User: The target is a sequence from TorS, the sensor of the TMAO reductase system in Cognatishimia: MLDHQKINQLRNDLGAEGFAEIVDIFYEEVEEVFGRIQNDGASGTDMHFLKGSGANVGFAAFSKTCQIAEHSLNEGAQADLDAVRSSFYQSKQAFVAEFLEDQS

The starting binder is a nanobody, numbered sequentially along its chain: EVQLVESGGGLVQPGGSLRLSCTTSTSVSKLLAAGWYRQAPGKQRELVASIRRRGRINYADSMKGRFTISRDNARNTVFLEMNNLTTEDTAVYYCNAERFSAYSGTPEYWGQGTQVTVSS

Computed backbone of the complex, before any changes:
């Protein structure tokens, strides 16, 4: 679900507070896209953005789900946007359990 | 692109005070950090103060107790309150911001600077 090596690399590079701050911004960026696609529909460009964003912060399962959705939209098919949203929140829940617990 | 516009510089007597403002062209909520640097003639640019997204503030040791950084997220503005100014504080003051996006990384942005002159 999560790319632990990527996450640990980022935490080491930025420190725990710096890493938490970039994750906050990542969450906001994802929620902005979710709000927009709920109103206006999703594009392959939207899924490409979410795929890249997720990969860069170590949300590997979310990134893979976004890649599948990107492929479907680029072929003119419908994407499973519920799966995209579900994968994000599941990854967020796993991140809290596995990494933010270490800060307490 | 993020544009940073400084204001509030000028001429002030020793012991005086100034408030610098930095208005950002994007939402302050998307900034990882914002801050102030200064460069006196013949010297390297140095950190004055920074404020991070979650509110942690760093001051250079020589500025502690005299300078206060703050921000107004609703107005997309970062402030530097400078008190008890001395001639050693004469410099160009630059606003700096780091904008993070998970997609594109952390580009850093600089304003053009505002001159602060403390004349005895």
């Amino acid at each position: 679900m999560l790319d632990h090596q990527k996450i640990n690399q980022l935490r080491n590079d930025l420190g725990a507070e710096g890493f938490a701050e970039i994750v906050d911004i990542f969450y906001e960026e994802v929620e902005e896209v979710f709000g927009r696609i709920q109103n206006d529909g999703a594009s392959g460009t939207d899924m490409h953005f979410l795929k890249g964003s997720g990969a860069n912060v170590g949300f590997a399962a979310f990134s893979k789900t976004c890649q599948i959705a990107e492929h479907s939209l680029n072929e003119g098919a419908q994407a499973d946007l519920d799966a995209v949203r579900s994968s994000f929140y599941q990854s967020k829940q796993a991140f809290v359990a596995e990494f933010l617990e270490d800060q307490s | 692109e993020v544009q940073l516009v400084e204001s509030g510089g000028g001429l002030v007597q020793p012991g005086g005070s100034l408030r610098l403002s930095c208005t950002t062209s994007t939402s302050v909520s998307k900034l990882l950090a914002a801050g102030w640097y200064r460069q006196a003639p013949g010297k390297q640019r140095e950190l004055v103060a920074s404020i991070r997204r979650r509110g942690r503030i760093n001051y250079a040791d020589s500025m502690k107790g005299r300078f206060t950084i703050s921000r107004d997220n609703a107005r997309n503005t970062v402030f530097l309150e400078m008190n008890n100014l001395t001639t050693e504080d004469t410099a160009v003051y630059y606003c700096n911001a780091e904008r993070f996006s998970a997609y594109s990384g952390t580009p850093e942005y600089w304003g053009q600077g505002t001159q602060v002159t403390v004349s005895s």

Where does it sit?

Reply: On a helical site with an acidic stretch from E17 to E32, hydrophobic I22, I25 and F26 among those acids, and a neighbouring patch around H48, F49, G52, S53 and N56. The binder's CDR1 and CDR2 face the acidic stretch, while CDR3 reaches across to the patch. All structures and binding effects here are computed predictions, not measurements.

User: Evaluate the binder swap R53Y: better, worse or equivalent?

Reply: Better, by prediction, so this variant becomes the parent. In CDR2, arginine lies against the target's E21 and I25 and forms salt bridges with D24 and E28. Tyrosine gives up those bridges but rests against E21, D24 and I25 and hydrogen-bonds to E28. A ring with a polar tip may suit this partly hydrophobic spot.

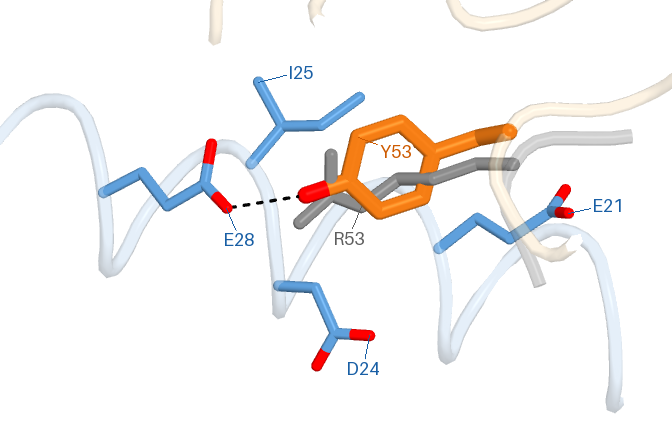
R53Y beside target E21, D24, I25 and E28, with the old side chain gray, the new one orange and target residues blue. Only one of the repeated predictions is pictured each time, with dashes for its possible hydrogen bonds; the text follows the consensus of the predictions, so the two can differ.

User: Does Y103D impair binding?

Reply: Yes, severely in the model. This CDR3 tyrosine covers the target's H48, F49 and G52, hydrogen-bonding to H48 and, through backbone, to N56. Aspartate keeps no lasting contact. Binder S101 and A102 also lose their hydrogen bonds to target E29, and A102 leaves F26, suggesting that the ring anchors the loop.

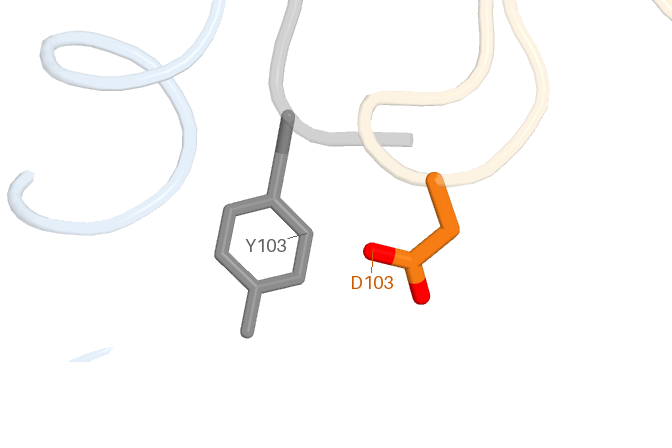
Y103D, with the old binder laid onto the new pose and no target residue near enough to draw.

User: What would you expect R54Y to do to binding strength?

Reply: Probably nothing, so the parent stays. Both side chains at this CDR2 position touch the target's A20 and E21 and keep a backbone hydrogen bond to E21. Tyrosine replaces the D24 salt bridge with hydrogen bonds to D24 and the A20 backbone, apparently an even trade.

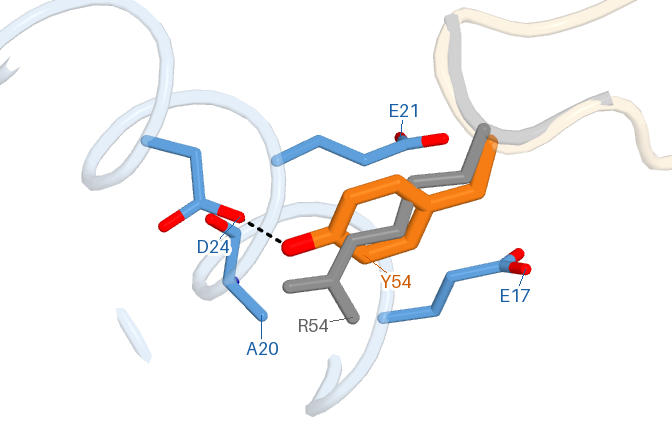
R54Y with target E17, A20, E21 and D24.

User: Weaker or stronger with A102H?

Reply: Much weaker, as predicted. The CDR3 alanine nestles against the target's F26 and S53, with backbone hydrogen bonds to E29 and N56. Histidine reaches F49 and N56 but loses F26 and E29. Binder F100 trades target I25 for N56, S101 loses E29, and Y103 slips off H48. The ring seems too bulky for the loop to settle.

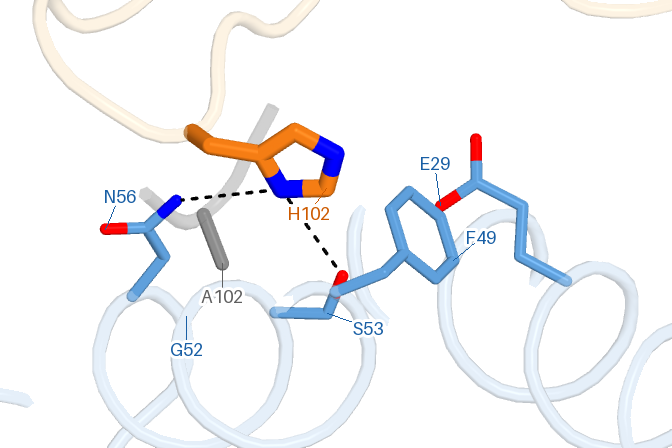
A102H near target E29, F49, S53 and N56, with the old binder laid onto the new pose.

User: Does S101R retain, exceed or fall short of the parent's binding?

Reply: It is predicted to exceed it, and joins R53Y in the parent. The CDR3 serine's hydrogen bond to target E29 becomes a salt bridge. A long, positive side chain plausibly suits this acidic surface.

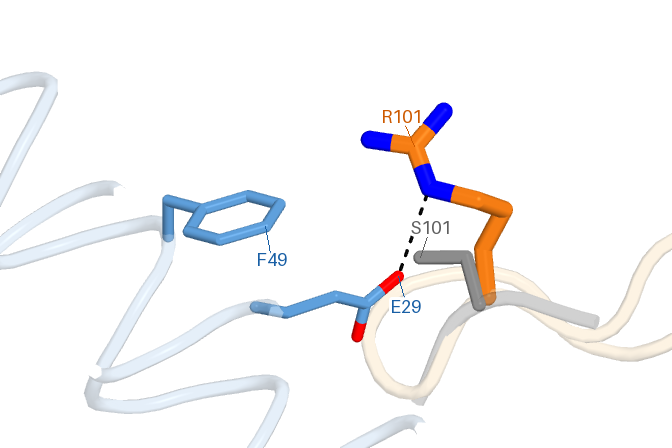
S101R with target E29 and F49.

User: Does Y103R leave binding intact?

Reply: No, modelled binding drops sharply. Arginine still lies along the target's F49, G52 and S53, but loses H48 and the backbone hydrogen bonds that the parent makes to S53 and N56. Length alone apparently cannot replace the ring.

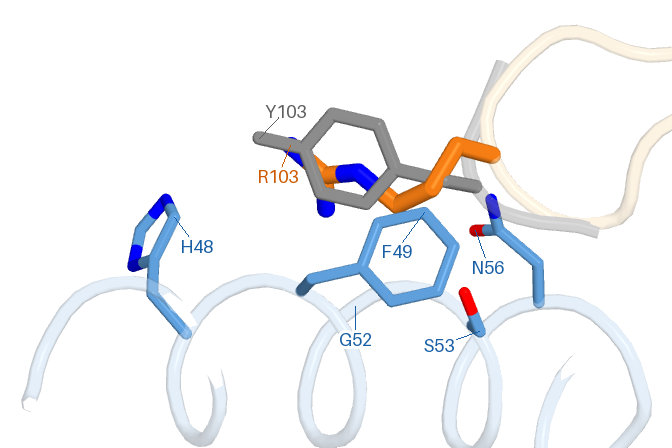
Y103R with target H48, F49, G52, S53 and N56.

User: Is R99K better, worse or equivalent?

Reply: Equivalent in the prediction, and not kept. Neither residue at this CDR3 position holds a steady contact with the target. Binder R101 loses its salt bridge to target E29 at no evident cost, so that bridge may not fully explain the gain from S101R.

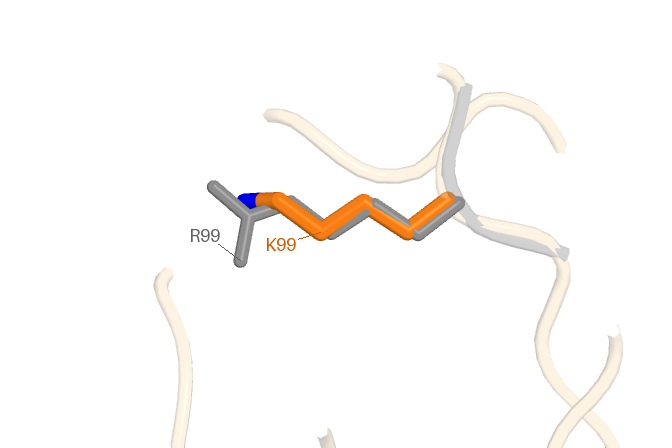
R99K, with no target residue near enough to draw.

User: Does Y53R/R54F/R101K/Y103S impair binding?

Reply: Yes, the predicted loss is large. Binder R53 regains salt bridges to target D24 and E28, F54 touches D24 without a bridge, and K101 only grazes E29. Binder S103 scarcely reaches the F49 patch, and A102 loses target F26 and E29. Removing Y103 is a likely contributor, though the swaps cannot be separated here.

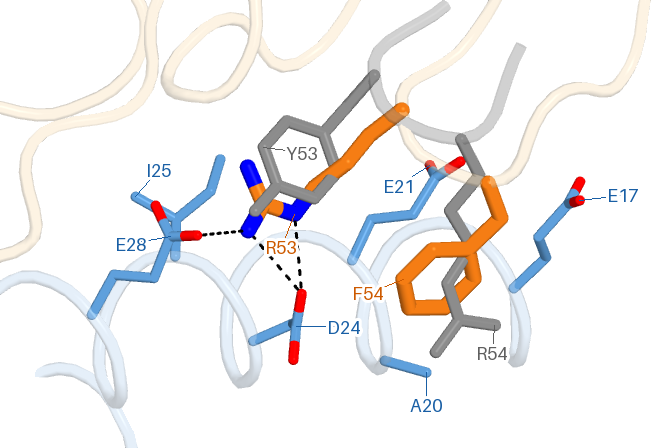
Y53R/R54F with target A20, E21, D24, I25 and E28.

User: What should R52Q do to binding strength?

Reply: Probably weaken it. In the parent, this CDR2 arginine forms salt bridges with the target's E17 and E21. Neutral glutamine merely brushes E21, which suggests that positive charge and reach matter here.

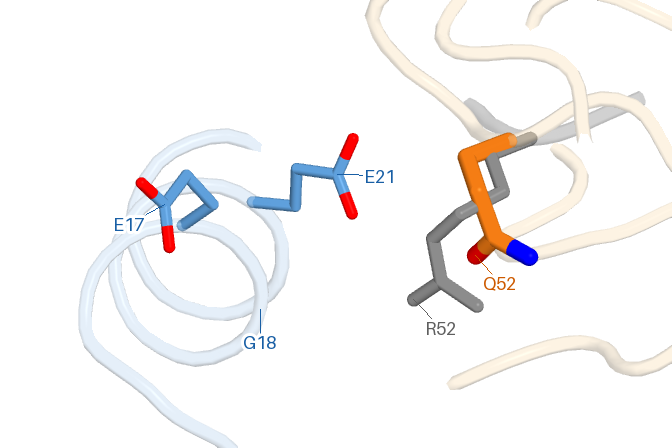
R52Q with target E17, G18 and E21.

User: Weaker or stronger with R54Y, now that the parent carries R101?

Reply: Neither, the model says, and the parent stays. Tyrosine again replaces the salt bridge with hydrogen bonds to target D24 and the A20 backbone. It also touches E17, while binder Y53 loses contact with D24.

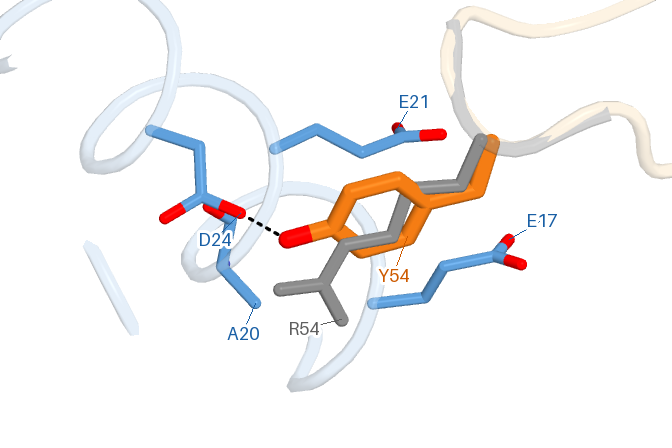
R54Y in the R101 background, with target E17, A20, E21 and D24.

User: Does R54H retain, exceed or fall short of the parent's binding?

Reply: It retains it, by prediction, without displacing the parent. Histidine stays against target A20 and E21 and hydrogen-bonds to D24, which binder Y53 again stops touching. A hydrogen-bond donor seems to serve as well as a salt bridge.

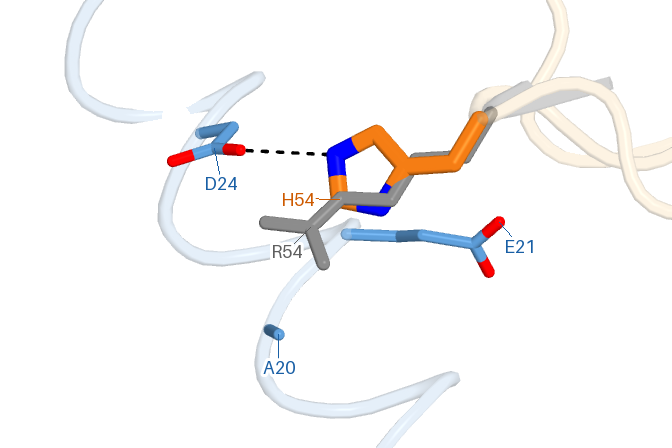
R54H with target A20, E21 and D24.

User: Does R52S/F100Y/R101Y/S104R leave binding intact?

Reply: No, it is predicted to be far worse, and the model cannot place the binder reliably. The swaps remove the arginines facing target E17, E21 and E29, add a hydroxyl beside hydrophobic I22 and I25, and enlarge a serine that skims N56. Without a dependable structure, the cause stays unresolved.

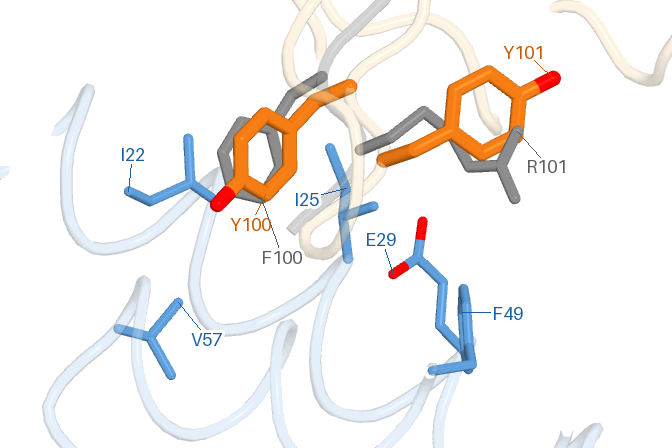
F100Y/R101Y with target I22, I25, E29, F49 and V57.

User: How does Y103M rate: better, worse or equivalent?

Reply: Worse in the model, though less so than aspartate or arginine. Methionine keeps the target's F49 and G52 and the backbone hydrogen bond to N56, but loses H48 and the bond to S53. Hydrophobic bulk appears to do part of tyrosine's job.

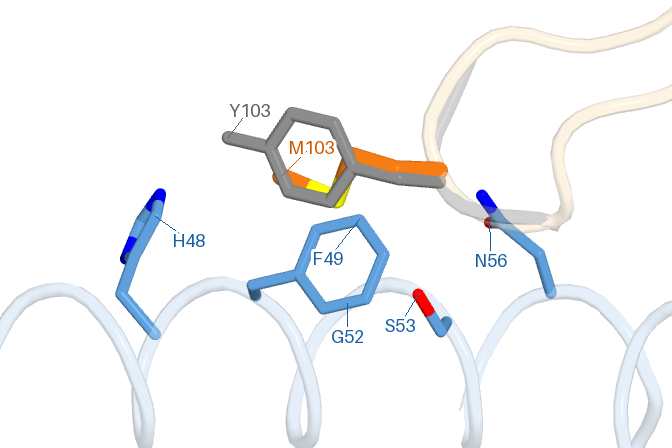
Y103M with target H48, F49, G52, S53 and N56.

User: Does K30G/L32Y/Y53F/F100I impair binding?

Reply: Yes, heavily by prediction, and no trustworthy arrangement emerges. Gone are the CDR1 lysine that pairs with target E32 and the hydroxyl that bonds to E28. Binder L32 and F100, which both cover target I22 and I25, change shape together. Any of these could contribute.

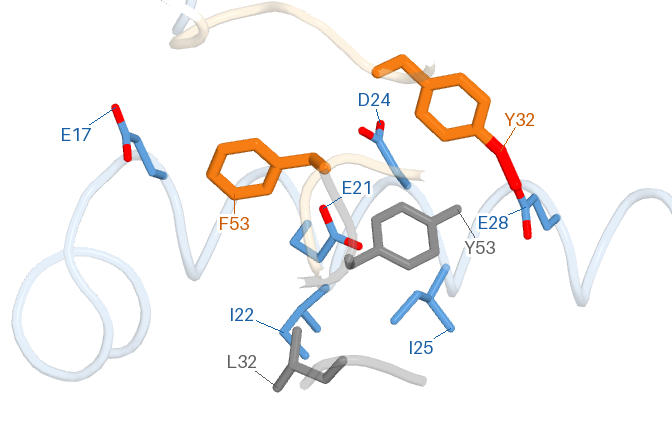
Y53F/L32Y with target E21, I22, D24, I25 and E28.

User: What do you expect from S29A/Y53R/R56G/R101S?

Reply: Probably much weaker binding. Binder position 29 has no steady target contact either way. Positions 53 and 101 revert to their starting residues, undoing both favorable swaps, and glycine removes the CDR2 salt bridge from binder R56 to target E17. That bridge's own share is unknown.

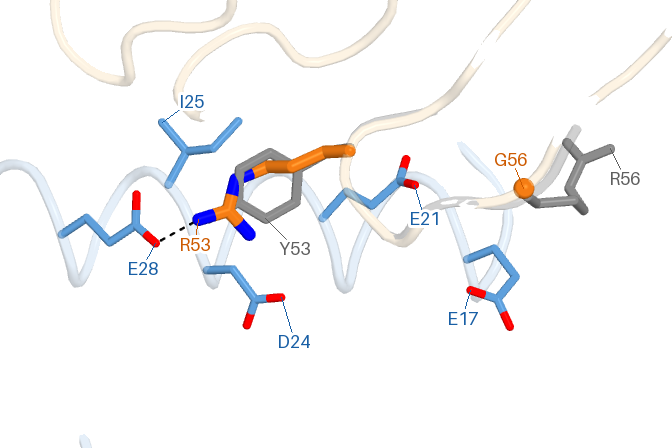
Y53R/R56G with target E17, E21, D24, I25 and E28.

User: Weaker or stronger with K30R/R54Y/R99K/P107T?

Reply: Stronger, as computed, and all of these swaps enter the parent. Binder R30 keeps the salt bridge to target E32, and Y54 hydrogen-bonds to D24 and the A20 backbone. K99 and T107 in CDR3 make no steady target contact, and R101 loses its E29 bridge. R54Y and R99K are each neutral alone, so the gain may come from K30R, P107T or the combination. The contacts do not explain it.

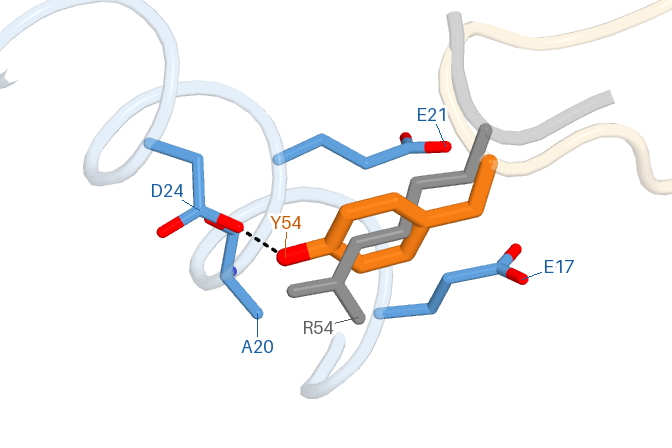
R54Y with target E17, A20, E21 and D24.

User: Does Y53W/F100N/Y103D/S104L retain, exceed or fall short of this parent's binding?

Reply: It falls far short in the prediction, with the binder's placement uncertain. Tryptophan removes the hydroxyl facing target E28, asparagine puts a polar group by I22 and I25, and leucine adds bulk near N56. Y103D is very damaging alone in an earlier parent and could suffice here.

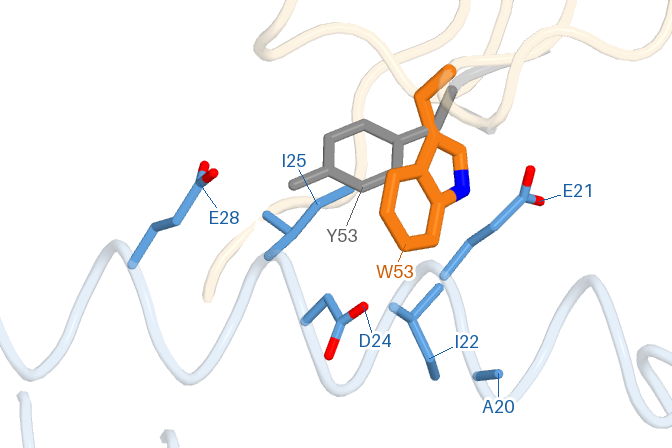
Y53W near target E21, D24, I25 and E28, with the variant laid onto the earlier design's pose.

User: Does Y54E leave binding intact?

Reply: No, predicted binding is greatly impaired, and the model finds no convincing fit. Arginine, tyrosine and histidine can all donate a hydrogen bond to the target's D24. Glutamate instead brings negative charge near D24 and E21, so repulsion is the likely cause.

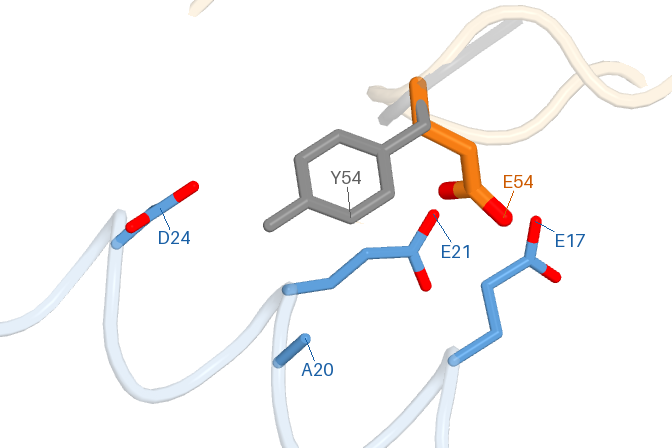
Y54E near target E17, A20, E21 and D24, with the variant laid onto the earlier design's pose.

User: Evaluate R30W/L32I/Y53R/Y103T: better, worse or equivalent?

Reply: Far worse, by prediction. Binder W30 leans on target E29 instead of pairing with E32, I32 keeps leucine's contacts, and R53 bridges to E28. T103 touches target F49 and S53 but loses H48, G52 and the hydrogen bonds. Binder R101 regains target E29 while R52 loses E17. The result fits the other losses of Y103, without isolating that swap.

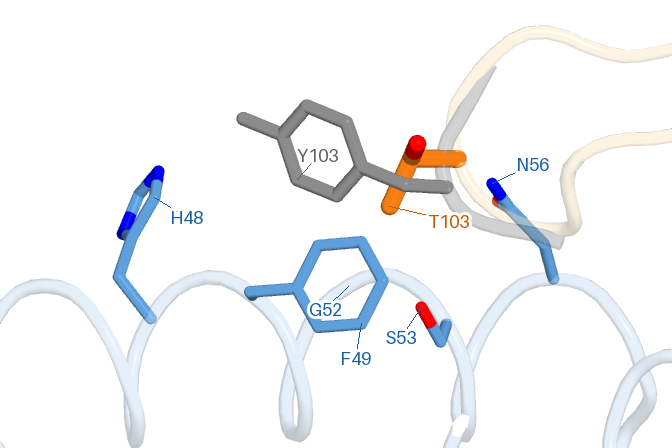
Y103T with target H48, F49, G52, S53 and N56.

User: Which design is best overall?

Reply: The one carrying K30R/R53Y/R54Y/R99K/S101R/P107T, predicted to bind far better than the start, with a confidently modelled interface: EVQLVESGGGLVQPGGSLRLSCTTSTSVSRLLAAGWYRQAPGKQRELVASIRYYGRINYADSMKGRFTISRDNARNTVFLEMNNLTTEDTAVYYCNAEKFRAYSGTTEYWGQGTQVTVSS

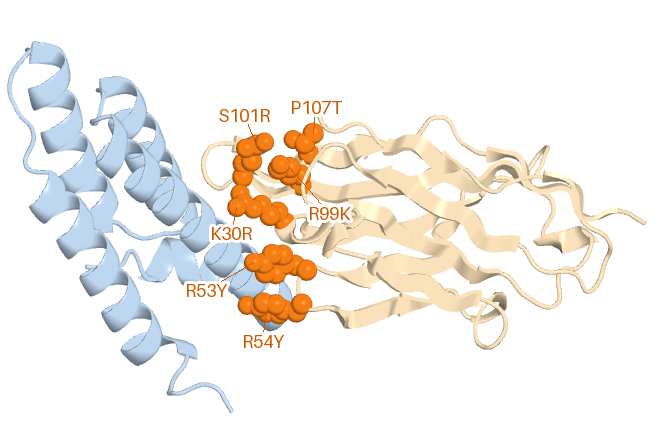
The final complex, with the target pale blue, the binder pale orange and side chains that differ from the start as orange spheres.

User: What does this target want from a binder?

Reply: In CDR3, the predictions favor tyrosine at 103, covering the target's H48, F49 and G52, and a small residue at 102, where alanine fits against F26. Arginine is preferred to serine at 101, although its bridge to target E29 comes and goes. Binder L32 and F100 supply hydrophobic cover for target I22 and I25, but neither is tested alone.

Along the acidic stretch, they favor arginine at binder 52 for target E17 and E21, tyrosine at 53 for I25 and E28, and a hydrogen-bond donor at 54 for D24. The best design also keeps positive residues at binder 30 and 56, facing target E32 and E17, though their separate contributions are unknown.

The predictions argue against negative charge at binder 54, losing the charge at 52, bulk at 102, and any of the tested replacements for Y103.